The target is the Thoeris anti-defense 2-like domain-containing protein from Selenomonadaceae.

Target sequence: MTFGDALELAKAGKILRRKGWLEGDRLICNYTNDMQPFLEVSYEDKEPIPYFAGNPDLFASDWEVVNAV

Starting antibody Fv, with its heavy chain (HC) and light chain (LC) each numbered sequentially: VH: QVELVQSGAEVKKPGESLKISCKGSGYSSGRHVDGWVRQAPGKGLEWMGEILQSLDYTEYSPSFQGQVTISADKSISTAYLQWSSLKASDTAMYYCARREPLGIYLDYWGQGTLVTVSS VL: DIALTQPASVSGSPGQSITISCTGTSSDVFSKNFVSWYQQHPGKAPKLMIYEVSKRPSGVSNRFSGSKSGNTASLTISGLQAEDEADYYCSSYVQYSSRFVFGGGTKLTVL

Structure prediction before any mutation:
Amino acid sequence: MTFGDALELAKAGKILRRKGWLEGDRLICNYTNDMQPFLEVSYEDKEPIPYFAGNPDLFASDWEVVNAV
Amino acid sequence: QVELVQSGAEVKKPGESLKISCKGSGYSSGRHVDGWVRQAPGKGLEWMGEILQSLDYTEYSPSFQGQVTISADKSISTAYLQWSSLKASDTAMYYCARREPLGIYLDYWGQGTLVTVSS
Amino acid sequence: DIALTQPASVSGSPGQSITISCTGTSSDVFSKNFVSWYQQHPGKAPKLMIYEVSKRPSGVSNRFSGSKSGNTASLTISGLQAEDEADYYCSSYVQYSSRFVFGGGTKLTVL
Repeated sequence: MTFGDALELAKAGKILRRKGWLEGDRLICNYTNDMQPFLEVSYEDKEPIPYFAGNPDLFASDWEVVNAV
Repeated sequence: QVELVQSGAEVKKPGESLKISCKGSGYSSGRHVDGWVRQAPGKGLEWMGEILQSLDYTEYSPSFQGQVTISADKSISTAYLQWSSLKASDTAMYYCARREPLGIYLDYWGQGTLVTVSS
Repeated sequence: DIALTQPASVSGSPGQSITISCTGTSSDVFSKNFVSWYQQHPGKAPKLMIYEVSKRPSGVSNRFSGSKSGNTASLTISGLQAEDEADYYCSSYVQYSSRFVFGGGTKLTVL
């Protein structure tokens, strides 16, 4: 899916990745203490960091939902 | 002003199929998430799953995966809950609930559809 | 094994305050602030009373308040009134399991 579709799913509480990412890598929508939405990325279950989309990600079409276990 | 109107009560026999509907109207741009909630007689609320209509993306609770089908027709703002073969244990009230994607709470509820499955 | 545990019933007299607890079975249940509370009168659809732990929708009385501490969420109703007699459900969206979970419900009786 496109980044735009992936962003819509992330806002809805779903977990996203690109097919080219490592299997443990995830993009989620998180919230600040005052409930402002932002995107964050985690690598191999490590502490999440803020996500800053570059053009390779913005124009990618290989976004997919990570199935929850 | 979101308004959810569900299809009418159903009386069915075990083994029959059923498709119930939830039609929304109001303010939203069609990026809604429509969920289904079951309430067995005298029991609590159970979240069954949801659909993001804009992307036709469905999520199921593990308890209902493979038991029901959730679908939508976004052209008429309608979500559906469907059984291929009803059981007596499917007797319950079924609510639809609509939310915005960033609204991670169930703010709009339909009136409910009572499904009775008896021999 | 993701679940929310509520007391089966609580009671209070008119004008009193009561609190309904909601405890998750694991630390992941309340790791996000996706906690909501629903009121259900007999034969009626549930109504959203509290969202995002402590926020009230428009039209909900400020007698209803919510909080969270650790793995327990709480709904407090102050100035208890007869019309508050209903079933109350807590809910959480468990993001890493991509699902909503409801508590078993609490029957509030106003004596």

Every structure and binding outcome here is a computed prediction, and none comes from an experiment.

Is this binder improved by aspartate in place of LC Tyr93? It appears not; predicted binding is far worse. In the starting design, this CDR-L3 tyrosine rests against target Gly13, in the loop just after a helix, and hydrogen bonds to its backbone. With aspartate, the complex cannot be modelled reliably, so we have no new contacts to inspect. A short, charged side chain is plausibly a poor substitute for a ring that covers exposed backbone. The starting design remains our template, the best design so far, on which each mutant is built.

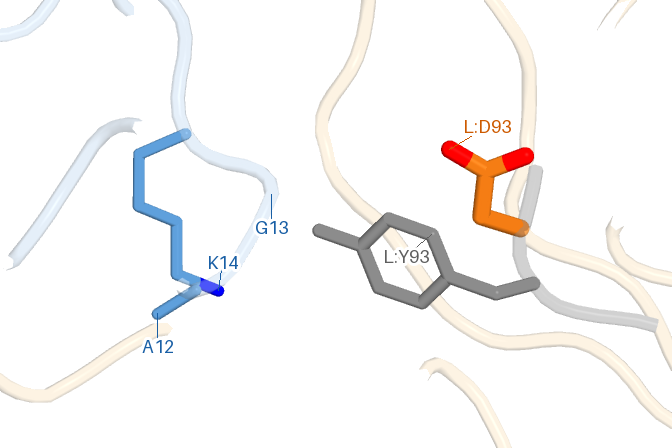
Aspartate in place of LC Tyr93, with the old side chain gray, the new one orange, and target Ala12, Gly13 and Lys14 blue. Each close-up shows one of several predicted models, with close polar atoms joined by dashes; the discussion ignores those that don't recur across predictions.

If the template acquires tyrosine in place of HC Leu102 and serine in place of LC Tyr93, which way does binding move? Sharply downward, the prediction says. The leucine, in CDR-H3, normally lies against target Lys11 and Pro37, but this mutant yields no trustworthy arrangement on the target. Serine is probably too short to replace the tyrosine at target Gly13, and a ring at HC 102 might crowd its neighbours. We cannot divide the blame between them.

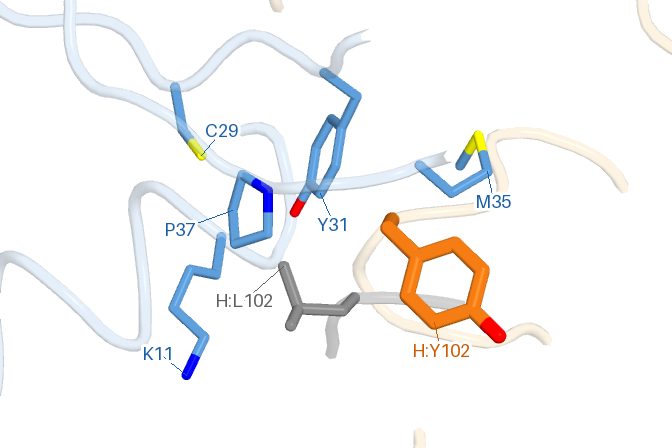
Tyrosine in place of HC Leu102, with target Lys11, Tyr31, Met35 and Pro37.

Is the mutant with methionine in place of LC Tyr96 worse at binding than the template? No, they are predicted to be comparable. The CDR-L3 tyrosine leans on target Ile28, whereas methionine settles against target Ile15. Exchanging one hydrophobic contact for another seems an even trade, and we keep the tyrosine.

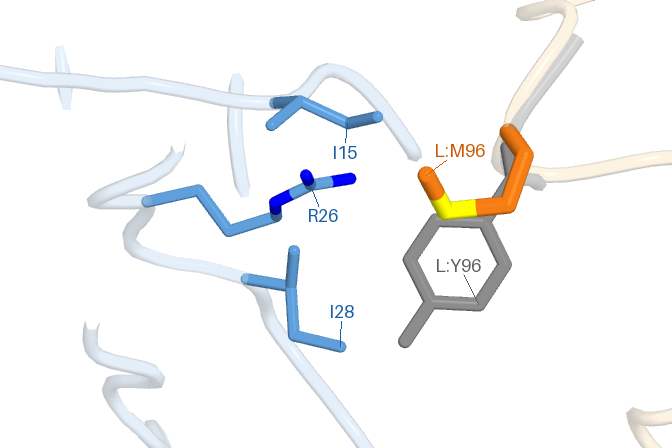
Methionine in place of LC Tyr96, with target Ile15, Arg26 and Ile28.

Does histidine in place of LC Tyr93 improve the binder? It appears not; modelled binding worsens. Histidine only grazes target Ala12, giving up both the packing and the backbone hydrogen bond at target Gly13. Elsewhere, the backbone of HC Leu102 gains a hydrogen bond to target Tyr31, LC Asn33 gains one to the backbone of target Asn33, and HC Arg99 no longer sits near the like charge of target Lys14. These changes do not compensate, which suggests that an aromatic ring alone is insufficient without tyrosine's reach and hydroxyl.

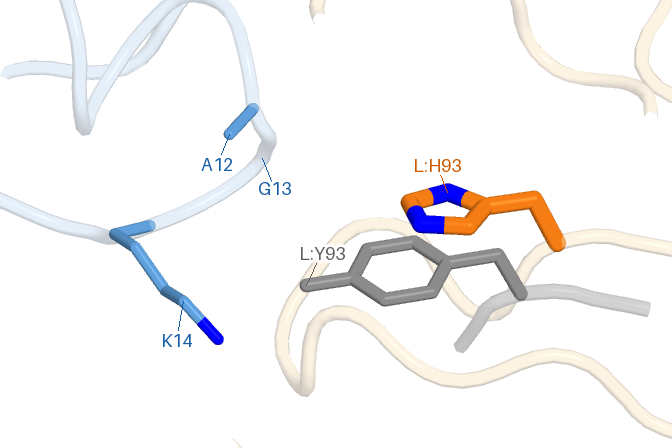
Histidine in place of LC Tyr93, with target Ala12, Gly13 and Lys14.

Suppose we put tryptophan in place of HC Glu50 and isoleucine in place of LC Glu52: where does binding go? Downward, according to the prediction. In the template, HC Glu50 in CDR-H2 forms a salt bridge with target Lys14, and LC Glu52 in CDR-L2 touches target Met35. The mutant gives no dependable structure. Replacing the lysine's charge partner with a bulky neutral ring is a reasonable suspect, though the pairing prevents a firm conclusion.

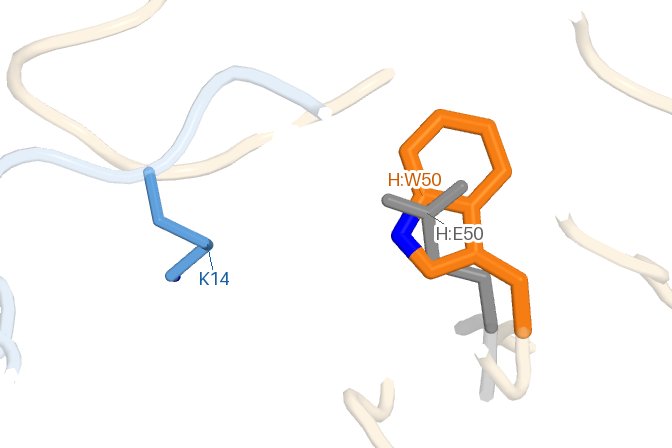
Tryptophan in place of HC Glu50, with target Lys14.

Does the mutant with phenylalanine in place of HC Tyr57 bind less well than the template? No, their computed binding is about equal. Either ring at this CDR-H2 position lies across target Leu9, Lys14 and Val65. Here the hydroxyl seems dispensable, with the flat aromatic surface doing the work. With nothing gained, the template stays.

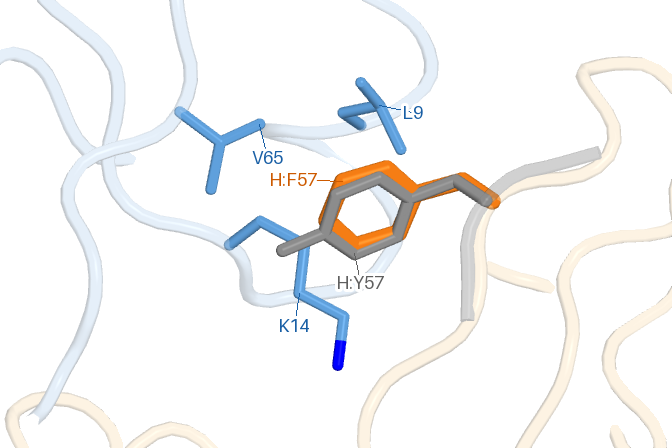
Phenylalanine in place of HC Tyr57, with target Leu9, Lys14 and Val65.

Is the binder helped by aspartate in place of HC Arg31 together with serine in place of LC Tyr96? It appears not; predicted binding hardly changes. The CDR-H1 arginine rests on target Glu8, and aspartate brings a negative charge near that glutamate. Serine leaves target Ile28 and merely brushes target Ile15 and Ala68, while LC Lys32 loses its hydrogen bond to target Asn30. We might expect a penalty from all this, so perhaps these contacts contribute little. Neither mutation is kept.

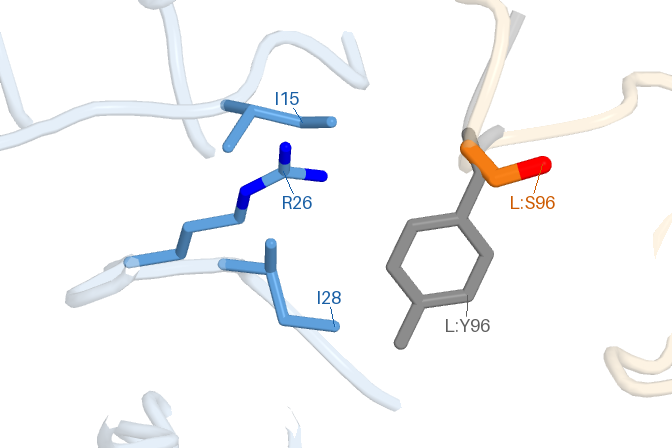
Serine in place of LC Tyr96, with target Ile15, Arg26 and Ile28.

If the template takes leucine in place of HC Pro101 and arginine in place of HC Gly103, which direction does binding move? Upward, by the computed result. Leucine keeps proline's contacts with target Lys11 and Ala12 and extends along the helix to target Glu8. Arginine lightly touches target Tyr31, where glycine has no consistent partner. Between them, the backbone of HC Leu102 gains hydrogen bonds to target Tyr31 and to the backbone of target Lys11. Meanwhile, LC Lys32 loses its bond to target Asn30, and LC Asn33 leaves target Met35.

Proline restricts a backbone and glycine loosens it, so replacing both may let CDR-H3 settle more closely against the helix. Neither mutation can take sole credit, and both enter the template.

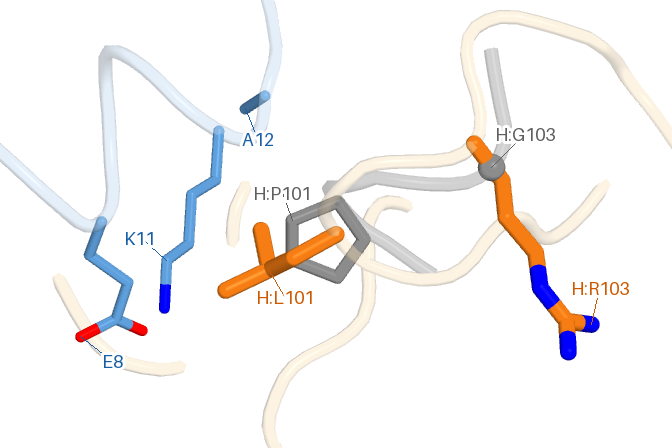
Leucine in place of HC Pro101 and arginine in place of HC Gly103, with target Glu8, Lys11 and Ala12.

Is the mutant with valine in place of LC Glu52 a weaker binder than this new template? No, the prediction puts them level. Valine sits against target Met35 just as glutamate does. A hydrophobic side chain might seem the better partner for methionine, but this contact appears indifferent to the swap, and glutamate stays.

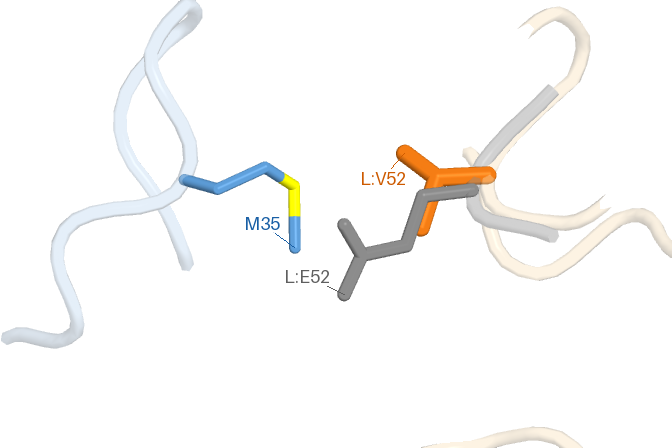
Valine in place of LC Glu52, with target Met35.

Is the binder improved by alanine in place of LC Ser97? It appears so; predicted binding is better. Both side chains at this CDR-L3 position only skim target Ala68, and the mutant even loses a salt bridge between LC Lys32 and target Glu40. The contacts do not explain why removing a hydroxyl should help. Alanine joins the template.

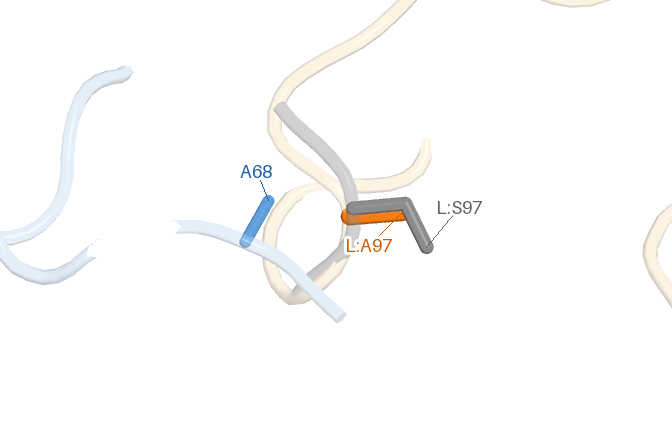
Alanine in place of LC Ser97, with target Ala68.

Were the template to acquire threonine in place of LC Lys55, where would binding move? Probably nowhere; the prediction stays flat. This CDR-L2 lysine makes only glancing contact with target Asp34 and Met35, and the shorter threonine makes none that persists. The position seems peripheral despite the nearby negative charge, and we leave it alone.

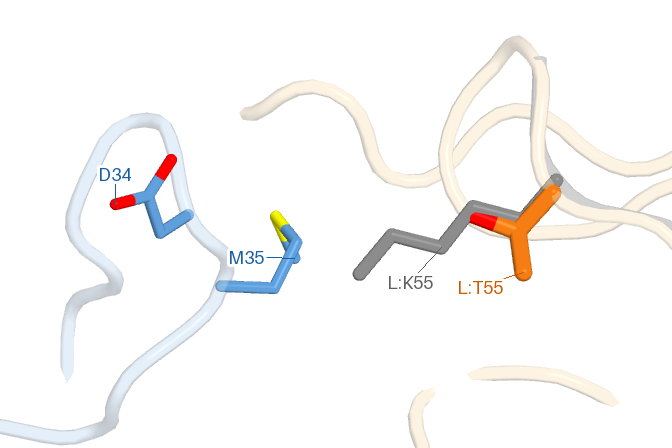
Threonine in place of LC Lys55, with target Asp34 and Met35.

Is the mutant with leucine in place of HC Tyr57 and methionine in place of LC Glu52 worse than the template? Yes, it is predicted to bind worse. Leucine retains target Leu9 but loses target Lys14 and Val65, and the salt bridge from HC Glu59 to that lysine disappears. Methionine touches target Tyr31 as well as Met35, and LC Lys55 also settles on target Met35, without making up the difference. Since phenylalanine is tolerated at HC 57, the missing ring is the likelier cause, although this mutant does not isolate it.

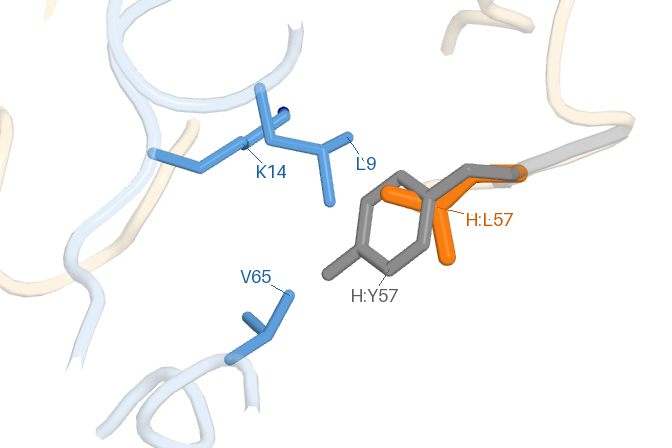
Leucine in place of HC Tyr57, with target Leu9, Lys14 and Val65.

Do methionine in place of HC Ser54 and tryptophan in place of LC Tyr93 improve the binder? It appears not; computed binding declines. The CDR-H2 serine hydrogen bonds to target Glu8, whereas methionine simply lies against it. Tryptophan still covers target Gly13 but lacks the bond to its backbone. HC Leu102 gains packing against target Tyr31, while HC Leu52 loses it at target Glu8. Each mutation gives up a hydrogen bond for bulk, and either could account for the decline.

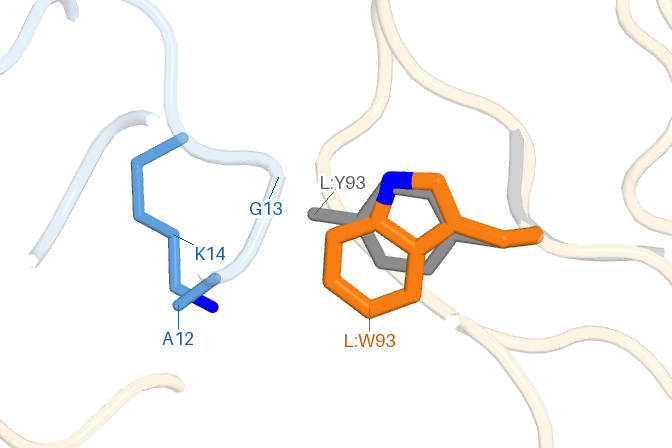
Tryptophan in place of LC Tyr93, with target Ala12, Gly13 and Lys14.

If we give the template arginine in place of HC Ile104, which way does binding go? Upward, the prediction says. This CDR-H3 isoleucine makes only faint contact with target Lys11, Ala12, Gly13 and Tyr31. Arginine hydrogen bonds to the backbone of target Lys11, and both bonds to and lies against target Tyr31. LC Gln95 also gains a hydrogen bond to the backbone of target Gly13. In exchange, HC Leu52 comes away from target Glu8 and Leu9, and HC Leu101 from target Glu8.

Why might arginine suit this spot? Backbone carbonyls at the end of a helix often lack partners, and a long, positively charged hydrogen bond donor is well placed to reach them. The mutation is carried forward.

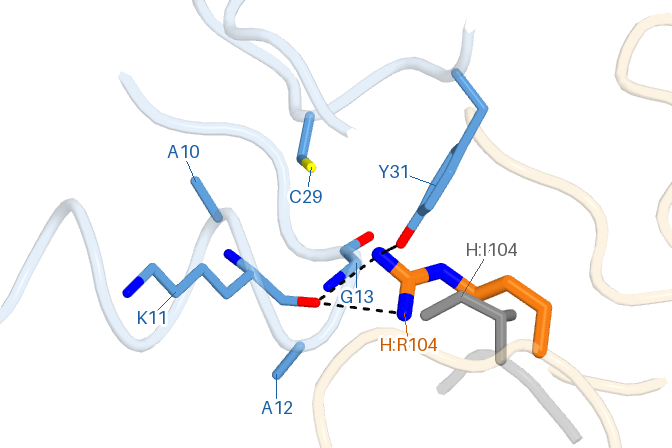
Arginine in place of HC Ile104, with target Lys11, Ala12, Gly13 and Tyr31.

Is the mutant with isoleucine in place of LC Lys55 and asparagine in place of LC Tyr93 worse at binding than the template? Yes, it is modelled as worse. Neither new residue holds a contact with the target. The lysine has only a light touch on target Met35 to lose, but the tyrosine's whole hold on target Gly13 goes. So do the hydrogen bonds from LC Gln95 to that glycine and from the LC Ser98 backbone to target Lys14. Renewed packing of HC Leu52 and Leu101 on target Glu8, and of LC Asn33 on target Met35, does not compensate. Because threonine is tolerated at LC 55, suspicion falls mainly on LC 93.

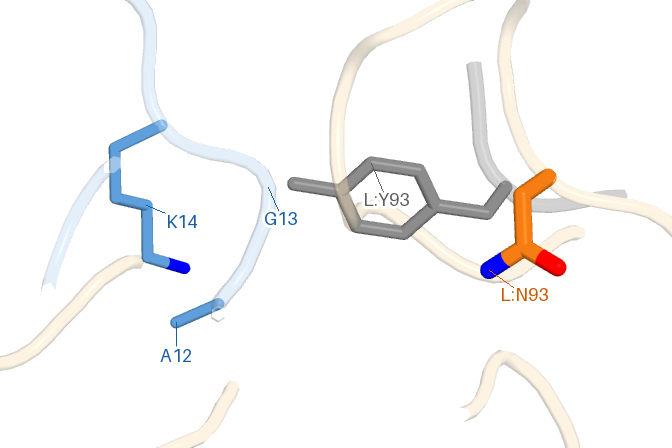
Asparagine in place of LC Tyr93, with target Ala12, Gly13 and Lys14.

Is the present template improved by revisiting aspartate in place of HC Arg31 and serine in place of LC Tyr96? It appears not; predicted binding is again about the same. The arginine now forms a salt bridge with target Glu8 but also lies near the positive target Lys11. Aspartate removes both the attraction and that repulsion, which may partly cancel, while placing its own charge near the glutamate. At LC 96, either residue just brushes target Ile15 and Ala68, with serine also grazing target Val69. The template stands.

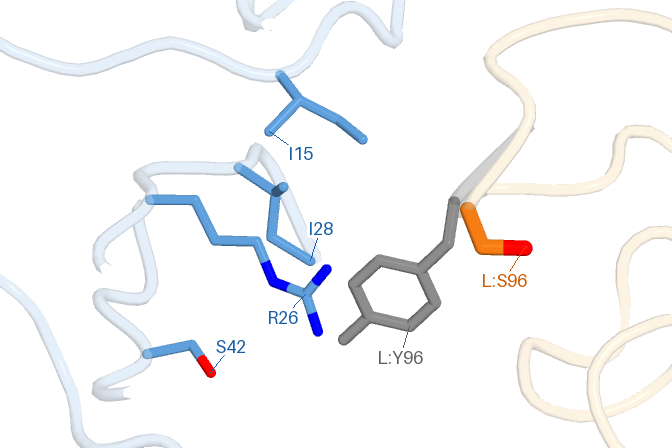
Serine in place of LC Tyr96, with target Ile15, Arg26, Ile28 and Ser42.

The best design overall therefore carries leucine in place of HC Pro101, arginine in place of both HC Gly103 and HC Ile104, and alanine in place of LC Ser97. It is predicted to bind far better than the starting design, and its interface is modelled with confidence.

Final sequence: VH: QVELVQSGAEVKKPGESLKISCKGSGYSSGRHVDGWVRQAPGKGLEWMGEILQSLDYTEYSPSFQGQVTISADKSISTAYLQWSSLKASDTAMYYCARRELLRRYLDYWGQGTLVTVSS VL: DIALTQPASVSGSPGQSITISCTGTSSDVFSKNFVSWYQQHPGKAPKLMIYEVSKRPSGVSNRFSGSKSGNTASLTISGLQAEDEADYYCSSYVQYASRFVFGGGTKLTVL

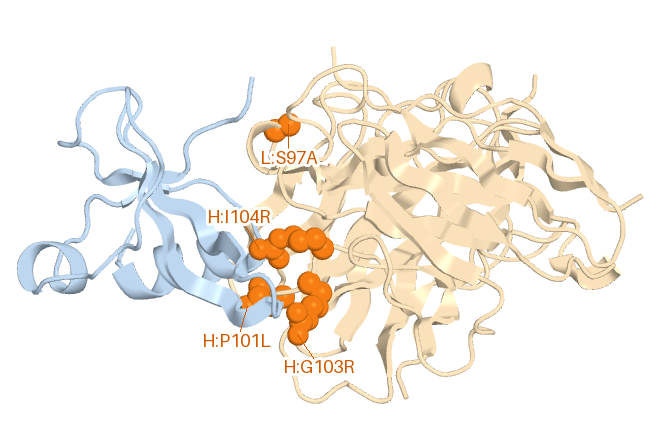
The whole final complex, with the target pale blue, the binder pale orange, and side chains that differ from the start as orange spheres.

So what does this target want from a binder? The predictions favor hydrogen bonds to the backbone where its helix turns into a loop: HC Arg104 to target Lys11, HC Arg99 to target Ala12, and LC Tyr93 and Gln95 to target Gly13. They also favor HC Leu101 and Arg103 as a pair, with HC Leu101 and Leu102 against the helix and HC Arg104 engaging target Tyr31. Around target Lys14, the favored arrangement has glutamates at HC 50 and 59 and an aromatic ring, tyrosine or phenylalanine, at HC 57. Along the helix, HC Ser54 supplies a hydrogen bond and HC Leu55 supplies packing. Alanine is preferred at LC 97 for reasons the contacts leave open.

HC 31 and LC 52, 55 and 96 each tolerate some change without predicted gain. Above all, the predictions argue against replacing LC Tyr93, since every mutant lacking it fares worse. More tentatively, because the evidence comes from paired mutations, they discourage removing the ring at HC 57 or trading the polar contacts at HC 50 and 54 for hydrophobic bulk.